Engineer: The target is peptide deformylase from candidate-phyla bacteria, an enzyme that removes the formyl group from new proteins. The site spans its Val44–Val49 stretch, Gln66, Arg68, Glu90–Leu94, Phe100, Phe128, Pro129, Thr153 and Arg154.

Target: MNQTWTILTDPNPELRKRSRDVDVAIIHTPEFQKFADDFAAFMVSSDGVGLAAPQIGRMERIIAVQEREKVVIYLNPEIVKSSSTMQTGEEGCLSVPGKFGMVERHKRIRVRAVDRHGREVEFDASGFPAVVFQHEIDHLNGVLFTDKVKEYTRGESNVKV

Starting nanobody: QVQLQESGGGLVQAGGSLRLSCAASERNFDNYAVGWFRQAPGREREFLAQIRLYSGSTYYAESVKDRTTISRDNAKNTVYLEMNNLNADDTGIYFCAARFLGGASGAELYNYWGQGTQVTVSS

The two are predicted to dock like this:
């Protein structure tokens, strides 16, 4: 049942490309709905709290996010508003194994996206959920958390950036 | 960094139960899982149970799953281990540990450890 993909790791150049917008008409295909189920399950089996499609080599603007007890799939997500208030926390990434570091993120954001059922959604996220959305949307733009790390807490590069 | 402190160890009668606590010094643990381990004298450290702090998902070692519960109290920033039907083989030092979620595919090692608490099961 569960699809097994290979997580692309830095410095794989595919991770640095901007993922393309998704034609939401694919939502109506059984192939996409199966992909969405498999992608959500793969995020969990990979021990992640978020996953972006480019991390498995699918260069489309699709993310999976752990939302408490369930995993939610978003298409074409964008941050349409960001707080001036910031938060700093430790981040890691399945695509950058062995490295963890402190990253500054907006404390509150407003996200606009399409859900896997074709509904346009727009909502606020704050705290940890806001960190996850910013991290995963960065992947869609070819940005890794290591571009923004202030201080590594674990890994070969234990110097401030 | 994260500091963890176990409590609740001591002497327990065979057939009895234990309830251990693992208190964490940091409030932003949503990106972590907390696991419980034990080590009997002369043996390798044994994984018992894990809870993912954000989702609440749990995972148990097969050998103890039918008598063990891991849980959390978000208000107290504390993770608990309960184990029933204790026997002499359960004697050992019990450790809680935290690991970051979202690390490399495959087993990410627990990188923050408590000091451990002794549990001794008497017959």
């Amino acid at each position: 049942m569960n699809q097994t993909w290979t997580i692309l790791t830095d410095p794989n150049p595919e991770l640095r490309k901007r993922s393309r917008d998704v034609d939401v008409a694919i939502i109506h295909t059984p192939e996409f709905q199966k992909f969405a189920d498999d992608f959500a399950a793969f995020m969990v089996s990979s021990d992640g709290v978020g996953l972006a499609a480019p991390q498995i080599g699918r260069m489309e603007r699709i993310i999976a996010v752990q939302e408490r007890e369930k995993v939610v799939i978003y298409l074409n997500p964008e941050i349409v508003k960001s707080s001036s208030t910031m938060q700093t926390g430790e981040e890691g990434c399945l695509s950058v194994p062995g490295k963890f570091g402190m990253v500054e993120r907006h404390k509150r954001i407003r996200v606009r996206a399409v859900d896997r059922h074709g509904r346009e959604v727009e909502f606020d996220a704050s705290g940890f959920p806001a960190v996850v959305f910013q991290h995963e949307i960065d992947h869609l733009n070819g940005v890794l958390f290591t571009d923004k790390v202030k201080e590594y807490t674990r890994g070969e590069s234990n110097v401030k950036v | 960094q994260v500091q963890l402190q176990e409590s609740g160890g001591g002497l327990v009668q065979a057939g009895g139960s234990l309830r251990l606590s693992c208190a964490a010094s940091e409030r932003n643990f949503d990106n972590y899982a907390v696991g419980w381990f034990r080590q009997a004298p002369g043996r390798e450290r044994e994984f018992l149970a894990q809870i993912r702090l954000y989702s609440g998902s749990t995972y148990y070692a097969e050998s103890v799953k039918d008598r063990t519960t891991i849980s959390r109290d978000n208000a107290k920033n504390t993770v608990y281990l309960e184990m029933n039907n204790l026997n002499a083989d359960d004697t050992g030092i019990y450790f809680c540990a935290a690991r970051f979620l979202g690390g490399a595919s495959g087993a990410e090692l627990y990188n923050y450890w408590g000091q451990g608490t002794q549990v001794t099961v008497s017959s």

Analyst: Every structure and outcome here is a computed prediction, with no assay behind it. Numbering runs sequentially along each chain, not by an antibody scheme.

Engineer: Suppose we introduce S55A and S57R into CDR2. With no reliable starting pose, neither serine has known contacts. What happens to binding?

Analyst: It likely improves greatly, and this becomes the parent sequence. Ala55 rests against the target's Gln66. Arg57 lies against target Val44, forms a salt bridge with Asp47, and hydrogen-bonds to Gln66 and the Gly48 backbone. That network probably anchors the pose, though the mutations arrive together.

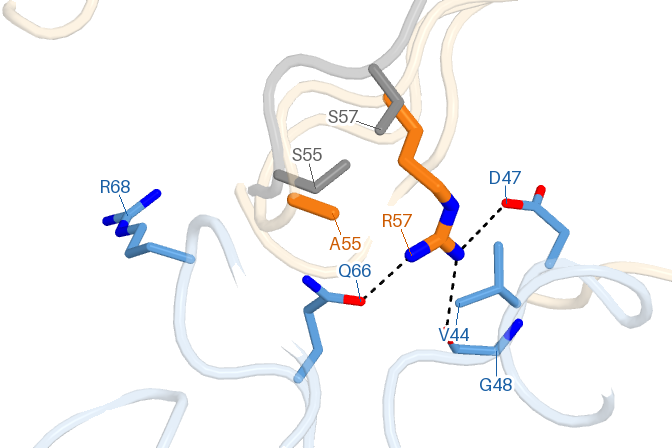
S57R and S55A near target Val44, Asp47, Gly48 and Gln66, with old side chains gray, new ones orange and target residues blue. Throughout, dashed lines are the polar contacts of just the one model drawn; the text goes by what most predictions agree on, which may be fewer bonds.

Engineer: Briefly: R52N plus R99K, and binding? Both arginines pair with the target's Asp47, and Arg52 also contacts its Val49.

Analyst: Predicted to impair it, so the parent stays. Both replacements only graze Asp47, and the pose shifts. Giving up both salt bridges together is the likely cost.

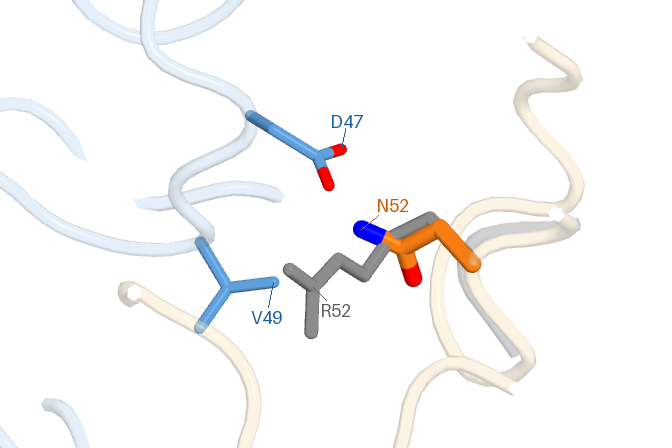
R52N beside target Asp47 and Val49.

Engineer: Where does G102R stand against the parent? This CDR3 glycine just brushes target Ser46, Asp47 and Leu94.

Analyst: Behind, by prediction. Arg102 lies against Ser46 and Asp47 without forming a salt bridge, and binder Asn111 loses its hydrogen bond to target Arg154. The bulk may displace the loop.

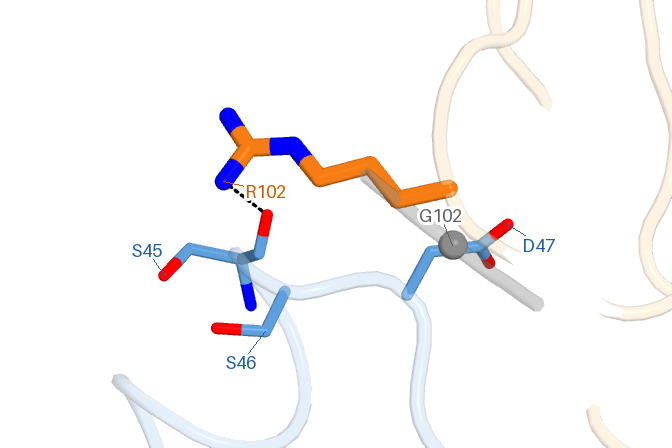
G102R beside target Ser45, Ser46 and Asp47.

Engineer: Say we engineer in N28L and G103R. Asn28, in CDR1, hydrogen-bonds to the target's Thr88 backbone, and Gly103 grazes its Ser46. Gain, loss or no real change?

Analyst: A large predicted loss. Leu28 has no lasting contact, while Arg103 makes a backbone hydrogen bond with target Asp47. The pose moves, and binder Asp30 and Tyr54 lose their bonds to target Arg68. Either mutation could be responsible.

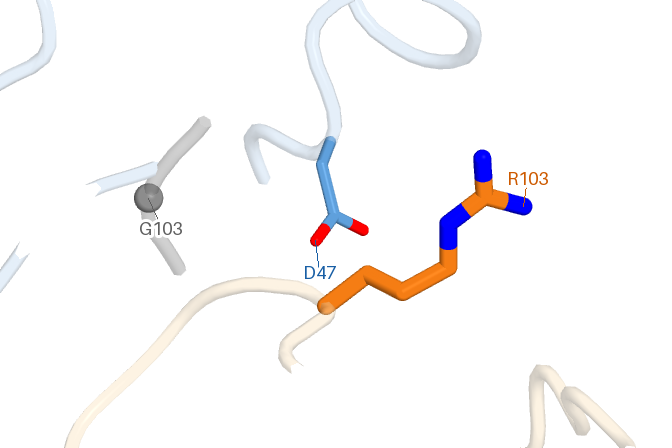
G103R near target Asp47, with the old binder laid onto the new pose.

Engineer: Tag F100V as better, worse or a tie. The binder's Phe100, in CDR3, sits against Glu90 and the target's own Phe100.

Analyst: Far better in the model, and the new parent. Val100 keeps those contacts and adds target Glu91. A compact, branched side chain probably fits this strand surface more closely than a ring.

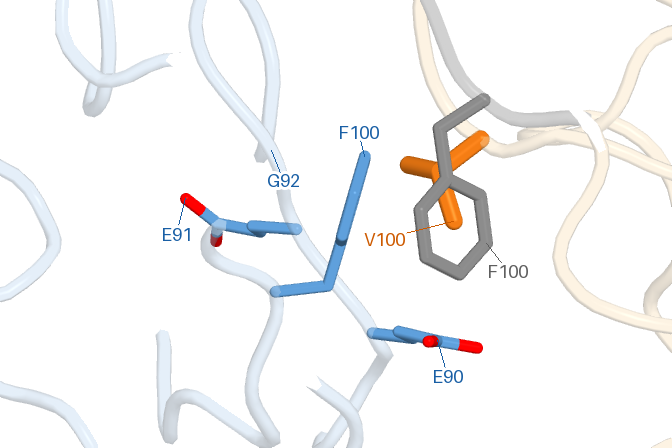
F100V beside target Glu90, Glu91, Gly92 and Phe100.

Engineer: Suppose R99Y and L101P go in. Arg99 pairs with target Asp47, and Leu101 contacts target Gly92 and Cys93. What follows?

Analyst: Binding probably weakens sharply. Both new residues touch Asp47, Tyr99 with a hydrogen bond, but the salt bridge goes, as do hydrogen bonds from binder Gln50 and Arg52. Tyrosine lacks the charge, and proline may distort the loop.

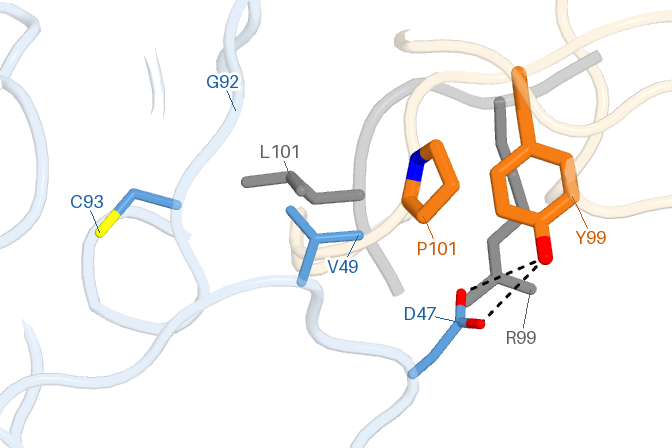
L101P and R99Y near target Asp47, Val49, Gly92 and Cys93.

Engineer: N31G, V34I, L53W and A104G: effect on binding? Only Asn31 has steady contacts, with the target's Glu90 backbone and Phe128.

Analyst: Predicted to improve it, so all four carry forward. Gly31 hardly reaches Phe128, and the others still make no lasting contact. The contacts don't explain this gain.

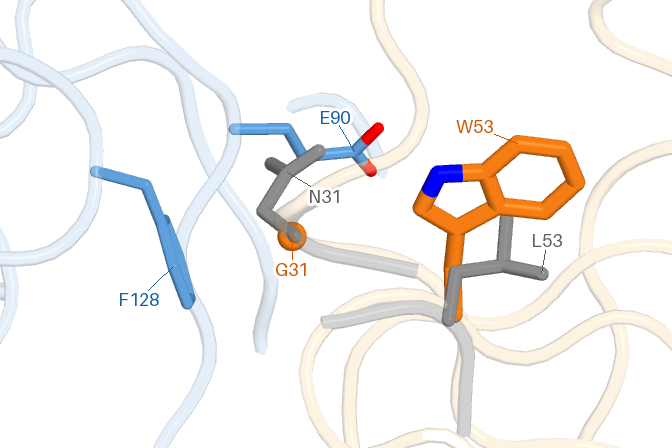
N31G and L53W, with target Glu90 and Phe128.

Engineer: Where does R52N with L109Y stand? Arg52 still holds target Asp47 and Val49, while Leu109, in CDR3, skims target Arg154.

Analyst: Level with the parent in the prediction, so it isn't kept. Asn52 hydrogen-bonds to Asp47, and Tyr109 meets target Phe100. Binder Arg99 regains a salt bridge to Asp47, and Gly102 bonds backbone to backbone with target Cys93 and Leu94. Binder Leu101 loses packing, which may cancel those gains.

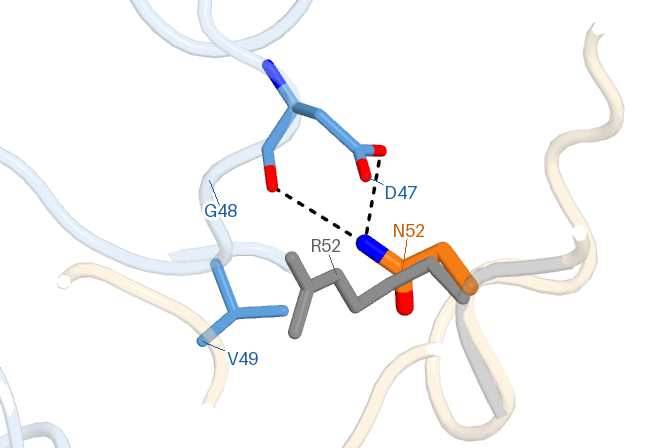
R52N beside target Asp47, Gly48 and Val49.

Engineer: Say we pair R52N with F29L instead. Arg52 has those same contacts, and Phe29, in CDR1, has no steady ones. Gain, loss or neither?

Analyst: A predicted gain, and the new parent. Leu29 stays off the target, while Asn52 touches and hydrogen-bonds to Asp47. Binder Arg99 pairs with Asp47, Leu101 moves onto target Val49, and Gly102 bonds to the Cys93 backbone. Asn52 may work when Arg99 remains to supply the charge, but it cannot take the credit alone.

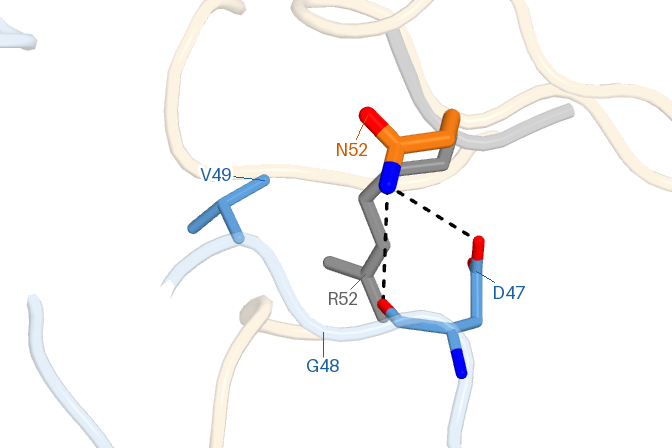
R52N with target Asp47, Gly48 and Val49.

Engineer: Better, worse or a tie for N111W? This CDR3 asparagine lightly touches target Thr153 and Arg154.

Analyst: A computed tie, so the parent stands. Trp111 lies against Arg154, but extra contact at this edge seems to add little.

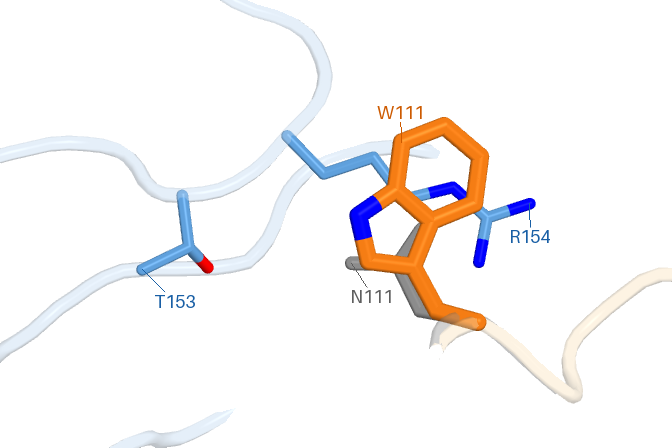
N111W beside target Thr153 and Arg154.

Engineer: Suppose we make Y32T and Y59W. Tyr32, in CDR1, touches and hydrogen-bonds to target Glu90. Tyr59, in CDR2, bonds to the target's Val44 backbone and rests on Asp47. What happens?

Analyst: Binding likely weakens. Neither replacement keeps a steady contact. Threonine is probably too short, and tryptophan lacks tyrosine's hydroxyl.

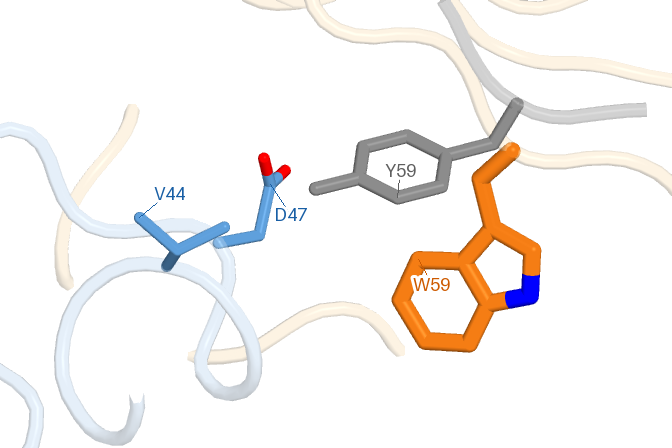
Y59W near target Val44 and Asp47.

Engineer: Y32K and A33K, and binding? Tyr32 holds target Glu90, while Ala33 grazes target Asp47.

Analyst: No real effect is predicted, and neither is kept. Lys32 forms a salt bridge with Glu90, and Lys33 with Asp47, but binder Arg99 loses its own. The new charges may merely replace existing interactions.

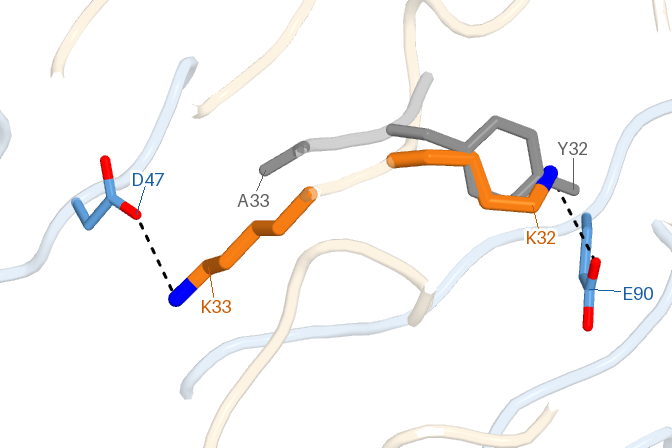
Y32K and A33K with target Asp47 and Glu90.

Engineer: Where does G103Y with N111D fall? Gly103 skims target Gly92–Leu94 and Phe100, and Asn111 skims Thr153 and Arg154.

Analyst: Behind the parent, as modelled. Tyr103 reaches target Pro97 and Asp111 pairs with Arg154, yet binder Asn52 and Leu109 lose packing. The ring may push CDR3 out of place.

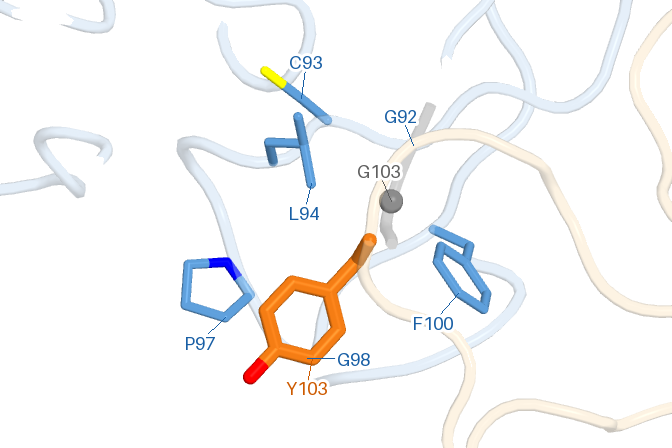
G103Y near target Gly92, Cys93, Leu94, Pro97 and Phe100.

Engineer: Say we introduce Y32Q and R57F. Tyr32 bonds to target Glu90, and Arg57 engages Val44, Asp47, Gly48 and Gln66. Gain or loss, if any?

Analyst: A large predicted loss. Gln32 makes no lasting contact, Phe57 retains only packing against Gln66, and binder Asn52 lets go of Asp47. Phenylalanine offers neither charge nor side-chain hydrogen bonds, which likely contributes.

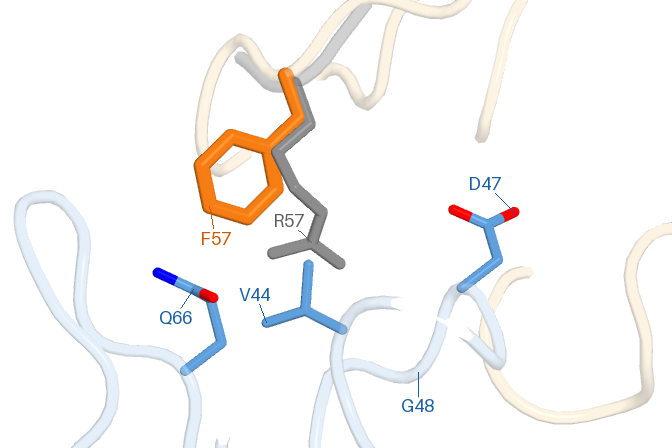
R57F beside target Val44, Asp47, Gly48 and Gln66.

Engineer: How would you tag D30Y, N52R, V100F and G103T together? Asp30 touches target Phe128, Asn52 holds Asp47, Val100 contacts Glu90, Glu91 and Phe100, and Gly103 skims the Cys93 loop.

Analyst: Far worse, by prediction. Tyr30 stays on Phe128, Arg52 pairs with Asp47, the restored phenylalanine adds Gly92, and Thr103 meets target Ser46. However, binder Arg99 loses its salt bridge and Leu101 leaves Val49. Undoing the favorable F100V is a plausible cause, though not isolated here.

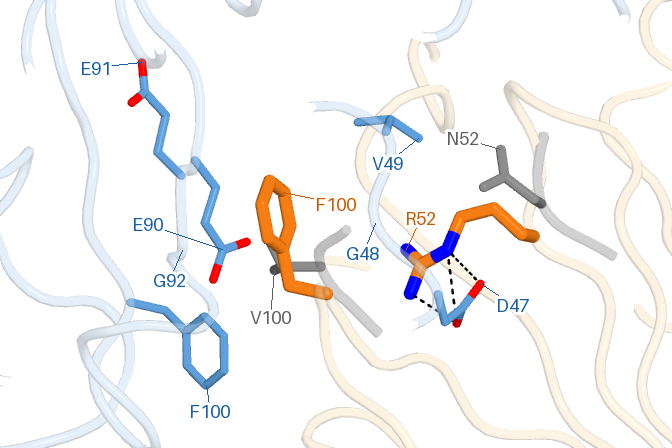
V100F and N52R with target Asp47, Val49, Glu90, Glu91 and Phe100.

Engineer: Suppose we add Y59D and G102L. Tyr59 contacts target Val44 and Asp47, and Gly102 bonds backbone to backbone with Cys93 and Leu94. What then?

Analyst: Binding probably weakens. Leu102 reaches target Val49, Glu91 and His135, keeping the Cys93 bond but not the Leu94 one. Asp59 puts negative charge beside Asp47, and that repulsion may outweigh the added packing.

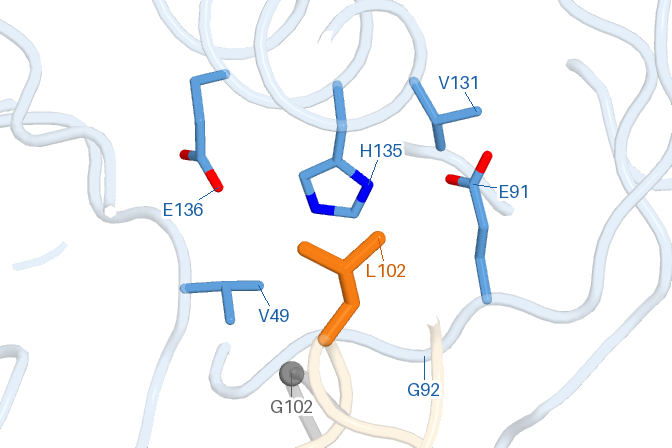
G102L near target Val49, Glu91, Gly92 and His135.

Engineer: R57Y plus E108A: what does that do? Arg57 has its network around target Asp47, and Glu108, in CDR3, makes a backbone hydrogen bond with target Arg154.

Analyst: It is expected to impair binding. Ala108 keeps that bond. Tyr57 touches target Val44 and Gln66 but loses the salt bridge and hydrogen bonds, and binder Asn52 again releases Asp47. That points to the missing arginine.

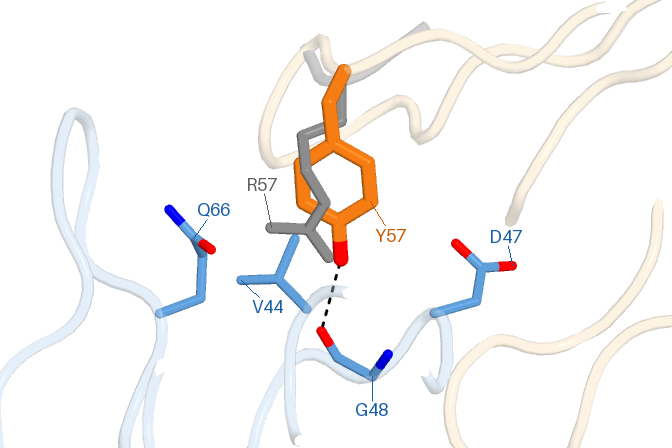
R57Y beside target Val44, Asp47, Gly48 and Gln66.

Engineer: Which design is best overall?

Analyst: The parent from the F29L and R52N step, which also carries N31G, V34I, L53W, S55A, S57R, F100V and A104G. It is predicted to bind far better than the start, with a confidently modelled interface.

Final design: QVQLQESGGGLVQAGGSLRLSCAASERNLDGYAIGWFRQAPGREREFLAQINWYAGRTYYAESVKDRTTISRDNAKNTVYLEMNNLNADDTGIYFCAARVLGGGSGAELYNYWGQGTQVTVSS

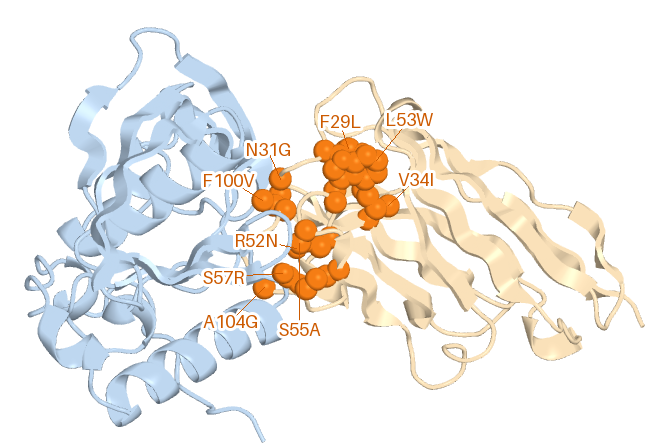
The whole final complex, target pale blue and binder pale orange, with side chains that differ from the start as orange spheres.

Engineer: What does this target want from a binder?

Analyst: The predictions favor positive charge and hydrogen-bond donors around the target's Asp47, supplied by binder Arg57, Arg99, Asn52 and Tyr59, the last bonding to the nearby Val44 backbone. Target Glu90 takes hydrogen bonds from binder Tyr32 and Tyr112, and a lysine at 32 may also serve.

For packing, they favor compact valine at binder position 100, against target Glu90, Glu91 and Phe100. Binder Leu101 covers Val49, Ala55 meets Gln66, and Tyr54 lies on Gln66, Phe128 and Pro129. Glycines at binder 102 and 103 probably let CDR3 approach the Cys93 and Leu94 backbone.

They disfavor larger residues at those glycines, aromatics at 57, acid near Asp47, and replacing Arg99, although most of that evidence comes from combined mutations. Extra contact with target Arg154 shows no predicted benefit.